Q: What surface does this nanobody cover on its target, small ribosomal subunit protein uS9 from the Patescibacteria group? Both chains are numbered sequentially, without an antibody scheme.

Target: MSATATTKKYIEAVGRRKTAIARVRITEGGNGFVVNERALAEYFPTESLQNTALEALTVTNQKGTFGVSAKVVGGGVSAQAEAIRHALARSLVKYDEELRKELKPVGFMKRDPRSVERKKFGLKKARRASQWSKR

Starting nanobody: EVQLVESGGRLVRTGGSLRLSCAASGFTFSTLTMGWFRQAPGKEREVVAAIWEGSGFRWHADFVKGRFTISRDNAKNTVYLQMNSLKPEDTAVYYCAAFEITSGGDLKEYWGQGTQVTVSS

Computed backbone of the complex, before any changes:
């Protein structure tokens, strides 16, 4: 990274999932994606988790635009990847409010409570009726 | 030895205020990310607030936004949760947690014993 696009300061946001909390910093013109001081692929062992963490950049076609650093704590690895996705989405909207149009429909933003929460009211008791095979 | 000790939980009336404290020992406190979590009977533990090392960036869950404020005093190795406009739904055991990223990149978590907050109607 040639000097961190040093004429710009980072944009910072927090995301969460279950008990996982992620603080993400993005820098336009920077490169790399670091999680807890390790490269993304070193921190998350599967491509699925890596893709989850990157999803906000993917859906907005912003991969390669930003250097990303994340500090994530709490939860399990899946929750951590989702917390980073949430934090990235929020940071991207701080960067460019127009990106909200791409991020909101896929559920990566904190939504107006009514539209997001309605589906969750009765599903807590379902066996993850969402077809995850679990015992 | 590393310890986190919460204090300040008690019975309080709806609309009241309370300040929780969490004293940390055995750490370089200023390098820790700290958080407050809570767990009501029969419910999953949930994050209430967090404060990151360095910049002191603070985050609060939406269900307490505007009512609770996390803060830290590095000179006293203590993190606080100021709780205002308390509701019966805030009744829970409140836990302090510290998160340390080691030089090897591993995440270590430390938890306190919890302090009971009860909000009566």
């Amino acid at each position: 990274m040639s000097a961190t696009a040093t004429t710009k300061k980072y944009i910072e946001a927090v995301g969460r999932r279950k008990t996982a909390i992620a603080r993400v910093r993005i820098t336009e013109g920077g490169n790399g994606f670091v999680v807890n001081e390790r490269a993304l692929a070193e921190y998350f062992p599967t491509e699925s988790l890596q893709n989850t963490a990157l999803e906000a950049l993917t859906v907005t076609n912003q991969k390669g635009t930003f250097g990303v650093s994340a500090k994530v704590v709490g939860g399990g690895v899946s929750a951590q990847a989702e917390a980073i996705r949430h934090a990235l989405a929020r940071s991207l909207v701080k960067y460019d409010e127009e990106l909200r149009k791409e991020l909101k429909p896929v559920g990566f933003m904190k939504r107006d409570p009514r539209s997001v929460e309605r589906k969750k009211f009765g599903l807590k008791k379902a066996r993850r009726a969402s077809q995850w095979s679990k015992r | 030895e590393v310890q986190l000790v919460e204090s300040g939980g008690r019975l309080v009336r709806t609309g009241g205020s309370l300040r929780l404290s969490c004293a940390a020992s055995g750490f370089t406190f200023s390098t820790l990310t700290m958080g407050w979590f809570r767990q009501a009977p029969g419910k999953e533990r949930e994050v209430v607030a967090a404060i990151w090392e360095g910049s002191g960036f603070r985050w609060h869950a939406d269900f307490v936004k505007g009512r609770f404020t996390i803060s830290r005093d590095n000179a006293k190795n203590t993190v606080y949760l100021q709780m205002n406009s308390l509701k019966p739904e805030d009744t829970a055991v409140y836990y302090c947690a510290a998160f340390e990223i080691t030089s090897g990149g591993d995440l270590k978590e430390y938890w306190g014993q919890g302090t009971q907050v009860t909000v009566s109607s």

A: It covers strands where the target's hydrophobic V14, I21 and V73 lie among charged residues such as R23 and K71, along with neighbouring loops. CDR2, CDR3 and the framework all contribute contacts. Every structure and binding outcome here is a computational estimate, not a measurement.

Q: What happens with E53W/S55K/F57Q/W59D, all in CDR2?

A: Predicted affinity decreases, so the start remains the running best. The mutant gives up an acid paired with target K71 and two rings resting on target V14. It cannot be placed reliably, and no single replacement can be blamed.

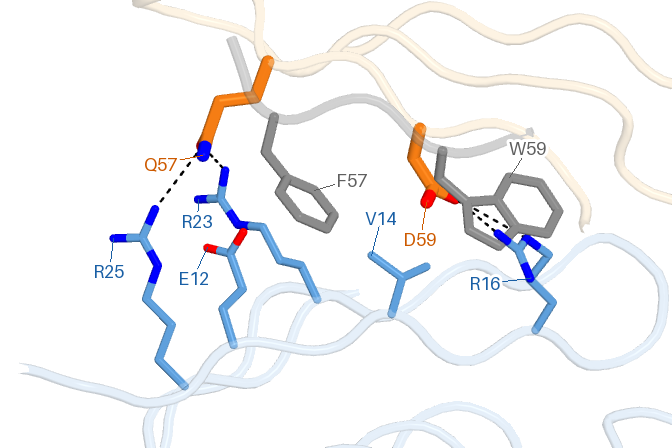
F57Q/W59D near target E12, V14, R16 and R23, with old side chains gray, new ones orange and target residues blue. These views use one predicted model apiece and draw its polar contacts as dashes; some don't hold up in repeat predictions, and the text doesn't count them.

Q: And W52F/E53D/L107P/E109Q, across CDR2 and CDR3?

A: Predicted affinity increases, and this becomes the running best. In a shifted pose, F52 keeps target I21 and R23 but leaves V14, while D53 preserves the salt bridge to target K71. Position 107 loses target V73, and Q109 hydrogen-bonds to the target's G75 backbone, where glutamate only grazed G74. That bond may help, but its effect is not isolated.

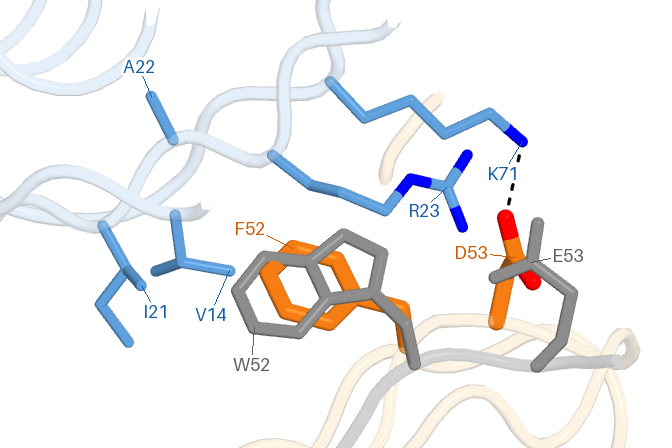
W52F/E53D beside target V14, I21, R23 and K71.

Q: Building on that, what does W59P do in CDR2?

A: It decreases predicted affinity. W59 lies against target V14 and R16, whereas the mutant has no dependable pose. Proline probably sacrifices that broad contact and may distort the backbone.

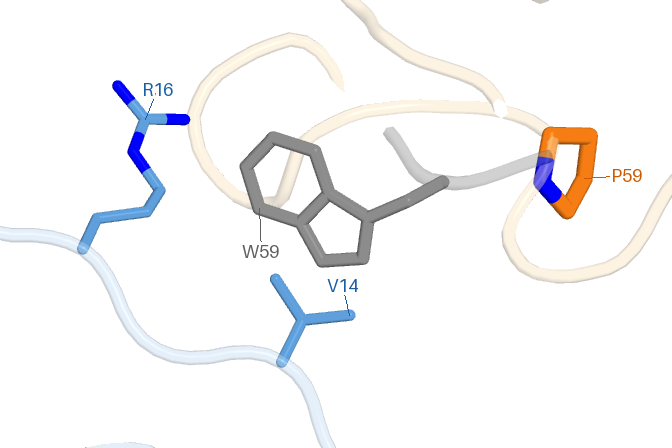
W59P with target V14 and R16.

Q: How does G105W/P107Y in CDR3 fare?

A: Predicted affinity decreases sharply. Neither original residue touches the target consistently, so lost contacts do not explain it. Two bulky rings might crowd or reshape the loop, though the mutant's placement is uncertain.

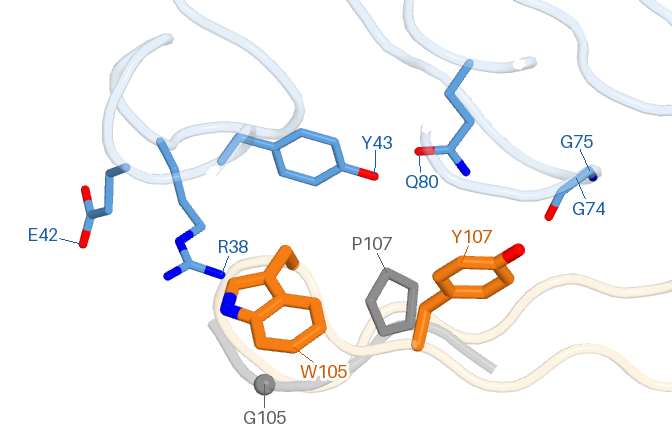
G105W/P107Y overlaid on the earlier pose, near target R38, Y43 and G75.

Q: What about F52Q/G105Q, in CDR2 and CDR3?

A: There is a large decrease in predicted affinity, and no trustworthy pose. Polar glutamine replaces the ring covering target I21 and R23, a plausible cause, although this pair cannot separate it from the loss of a flexible glycine.

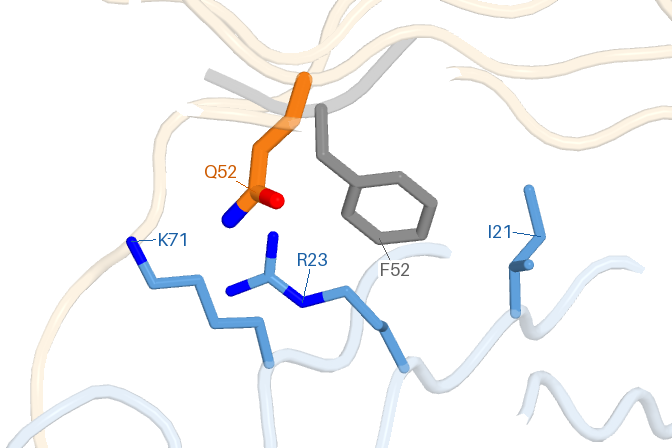
F52Q overlaid on the earlier pose, with target I21, R23 and K71.

Q: And F57K/T102S, in the same two loops?

A: Predicted affinity decreases. F57 spans target E12, V14 and R23, but lysine retains only E12. S102, like the threonine, merely brushes the target's N36 loop. The pose shifts and Q109 loses its bond to target G75, so the cost may extend beyond the replaced positions.

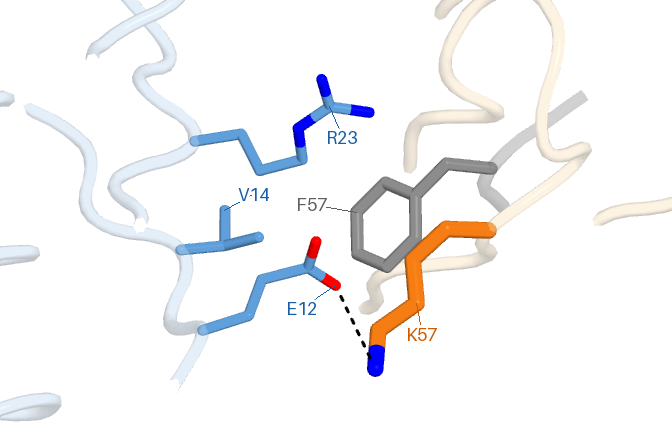
F57K beside target E12, V14 and R23.

Q: What does an acid do there, with F57E?

A: Predicted affinity decreases, despite new salt bridges to target R23 and K71. The ring's packing disappears, the binder moves, and W59 leaves target R16. Charge pairs pay a price for shedding water and may not make up for the lost packing.

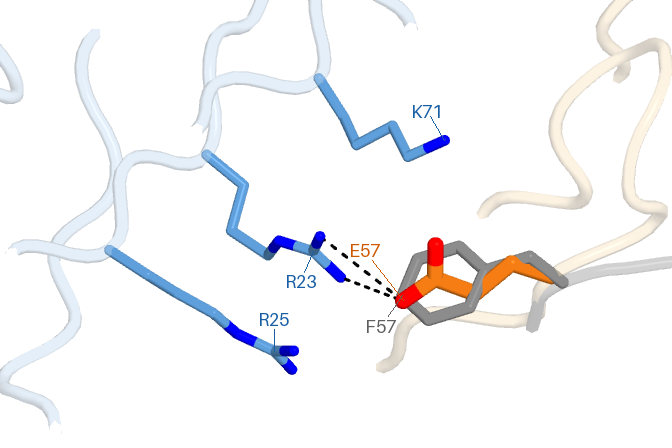
F57E near target R23, R25 and K71, with the old binder overlaid on the new pose.

Q: How about I101V/T102S/P107I/Q109E in CDR3?

A: Together they decrease predicted affinity. I107 reaches target V73, and E109 meets target G74 while keeping the G75 bond. However, the shorter V101 loses target N36 and V73, and position 102 loses its faint touch on N36. Those losses may outweigh the gains.

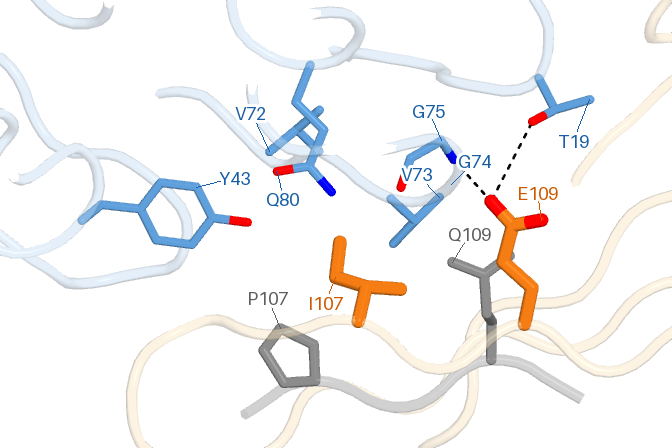
P107I/Q109E with target V73, G74 and G75.

Q: What follows from T33Y in CDR1?

A: A steep decrease in predicted affinity. The small threonine sits against target V73, and tyrosine probably cannot fit there, although no reliable pose is available to show a clash.

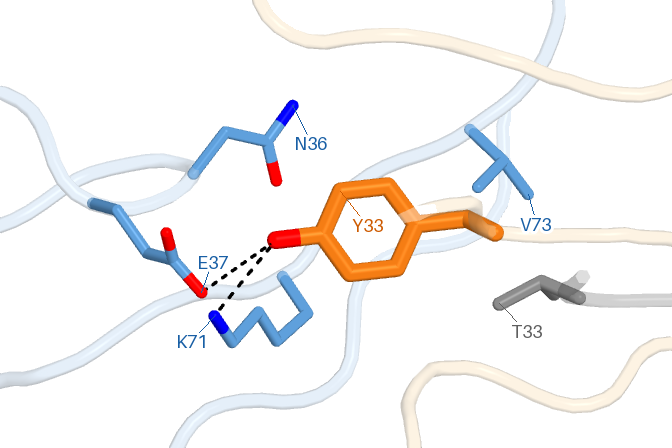
T33Y near target N36, E37, K71 and V73.

Q: And S103N/G105E in CDR3?

A: Predicted affinity decreases. N103 makes fuller contact with target R38 than serine does, E105 skims target V77, and P107 gains target G75. These added contacts do not explain the result; losing glycine's backbone freedom might.

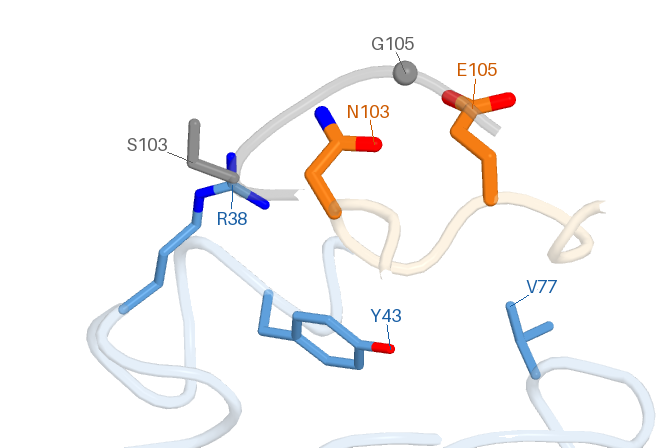
S103N/G105E near target R38, Y43 and V77, with the old binder overlaid on the new pose.

Q: What does F52Q do alone?

A: Predicted affinity decreases greatly, and the pose is again unresolved. This replacement is therefore damaging even without G105Q, probably because an amide substitutes poorly for a ring against target I21 and R23.

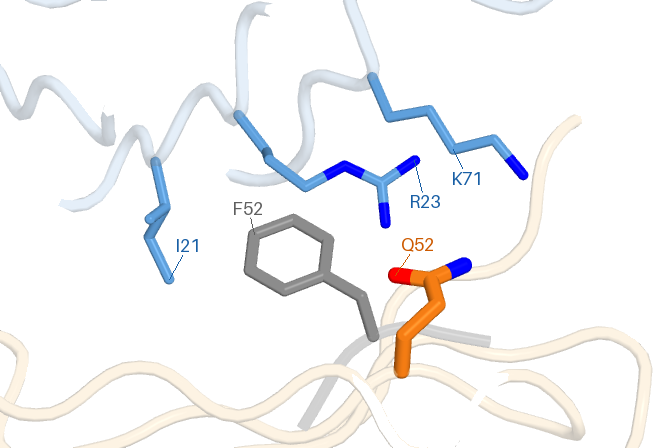
F52Q superimposed on the earlier pose beside target I21, R23 and K71.

Q: And F57H in CDR2?

A: Predicted affinity is essentially unchanged, and the running best keeps F57. Histidine loses target V14 but stays against R23 and hydrogen-bonds to E12. A flat ring seems to suit this spot, with the polar bond perhaps offsetting reduced hydrophobic contact.

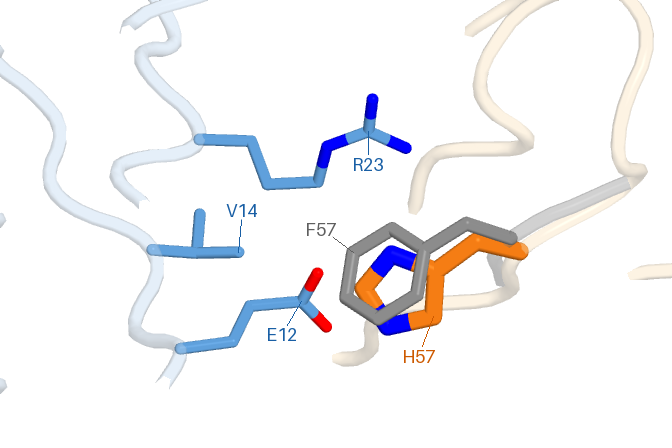
F57H with target E12, V14 and R23.

Q: What about D53P/F57L/F99M/P107S, across CDR2 and CDR3?

A: This mutant shows a large decrease in predicted affinity. It removes the salt bridge to target K71, the ring on target E12, V14 and R23, and another on target V73 and G74. With four replacements and no credible pose, the cause stays open.

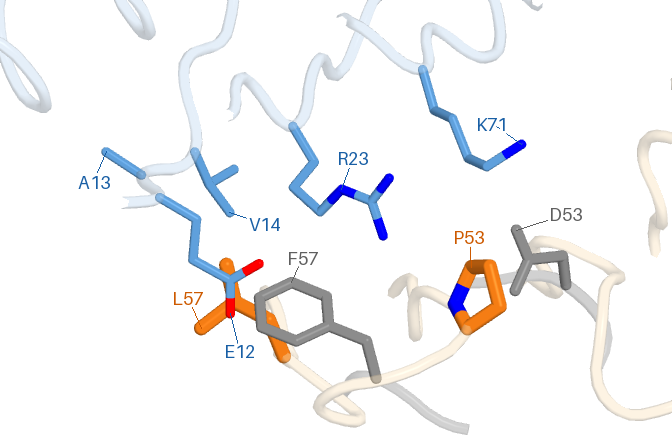
D53P/F57L near target E12, V14, R23 and K71.

Q: How does D53Y in CDR2 compare with the running best?

A: Predicted affinity decreases. The salt bridge with target K71 gives way to a backbone hydrogen bond, while binder S103 gains target R38. An acid appears better suited to this basic patch.

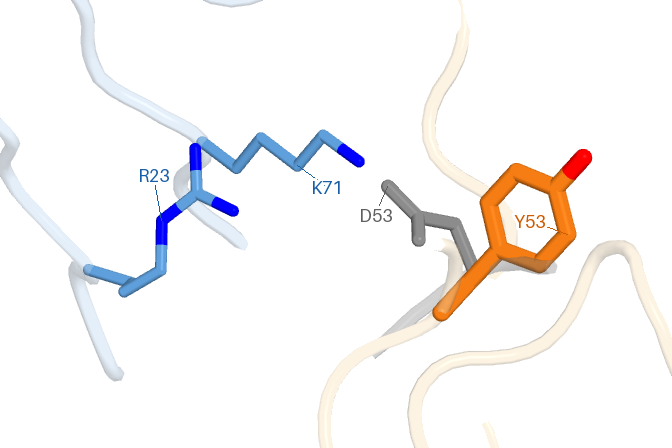
D53Y beside target R23 and K71.

Q: And next door, F52L?

A: Predicted affinity decreases steeply, and the mutant cannot be positioned with confidence. Leucine is hydrophobic but branched, which suggests that target I21 and R23 favor a flat aromatic face.

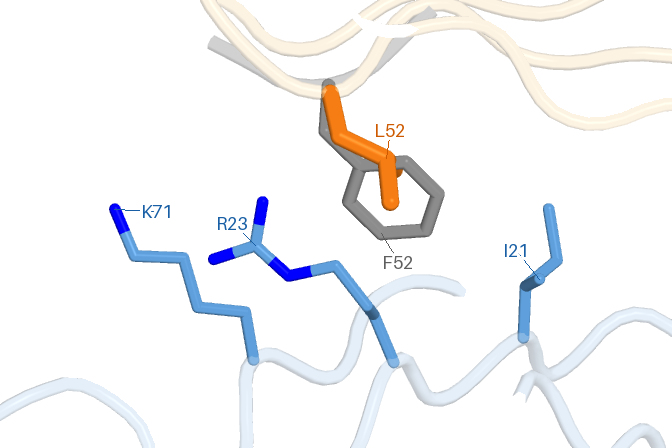
F52L overlaid on the earlier pose, with target I21, R23 and K71.

Q: What happens with S30R/F99L, in CDR1 and CDR3?

A: Predicted affinity increases, giving a new running best. Position 99 trades target V73 and G74 for N36 and Y43 as the pose shifts. Binder F37, A50 and F52 gain target G74, I21 and A22 respectively, although D53 loses its bridge to target K71. R30, like serine, makes no lasting contact. The smaller leucine may let the binder settle more closely, but neither replacement is tested alone.

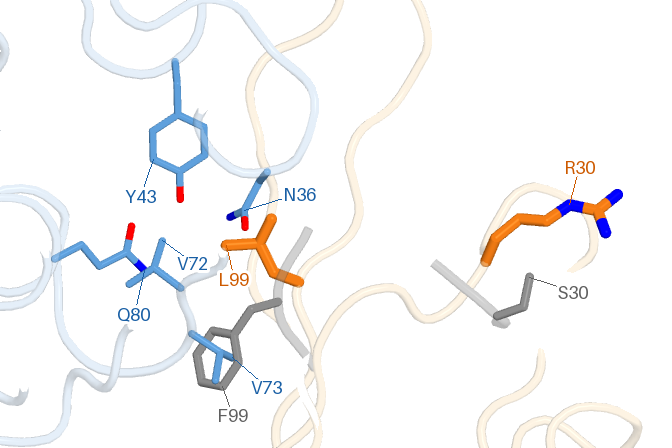
S30R/F99L with target N36, Y43 and V73, the old binder overlaid on the new pose.

Q: From there, what does E100V in CDR3 do?

A: It increases predicted affinity and is kept. Neither side chain contacts the target steadily, so the effect looks indirect. R30 gains a salt bridge to target E37 and L32 meets target N36, while T102 loses a backbone hydrogen bond to target R38. Removing the acid may free R30 or rearrange the loops.

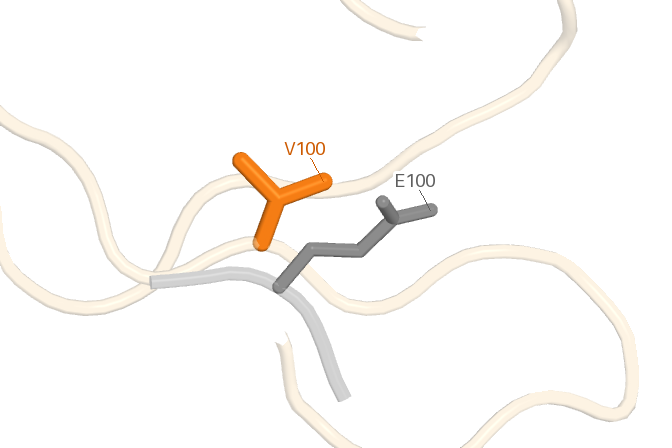
E100V, with no target residue close enough to be drawn.

Q: Which design is best overall?

A: The one carrying S30R/W52F/E53D/F99L/E100V/L107P/E109Q, with a confidently modelled interface and a large increase in predicted affinity over the start.

Final nanobody: EVQLVESGGRLVRTGGSLRLSCAASGFTFRTLTMGWFRQAPGKEREVVAAIFDGSGFRWHADFVKGRFTISRDNAKNTVYLQMNSLKPEDTAVYYCAALVITSGGDPKQYWGQGTQVTVSS

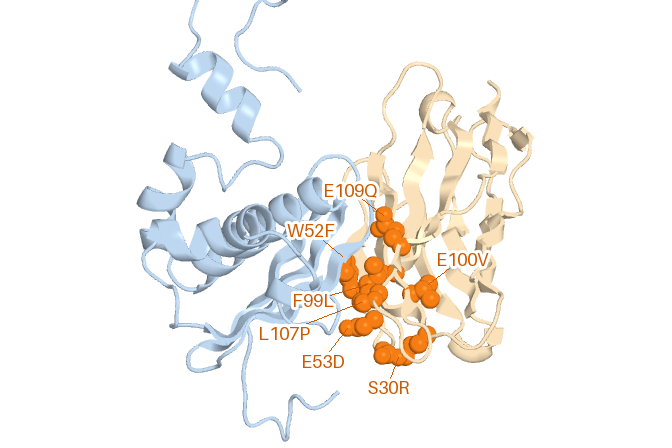
The whole final complex, with the target pale blue, the binder pale orange and side chains that differ from the start as orange spheres.

Q: So what does this target want from a binder?

A: The predictions favor an aromatic CDR2 over the target's strands: F52 on target I21 and R23, phenylalanine or histidine at 57 by target E12 and R23, and W59 on target V14 and R16. They also favor an acid at binder position 53, which ends up paired with target R23.

Elsewhere they favor a small T33 against target V73 and valine over glutamate at 100. L99 on target N36, R30 by target E37 and Q109 bonding to the target's G74 and G75 backbone belong to favored combinations. In the final model, binder G105, D106 and P107 gather around target R38, while framework residues cover target T19, I21 and G74.

They disfavor nonaromatic residues at 52, charges at 57, proline at 59 and bulk at 33. Every mutant replacing G105 also loses predicted affinity, though always alongside another replacement. An extra salt bridge or contact is not enough to expect a gain, particularly when it costs aromatic packing.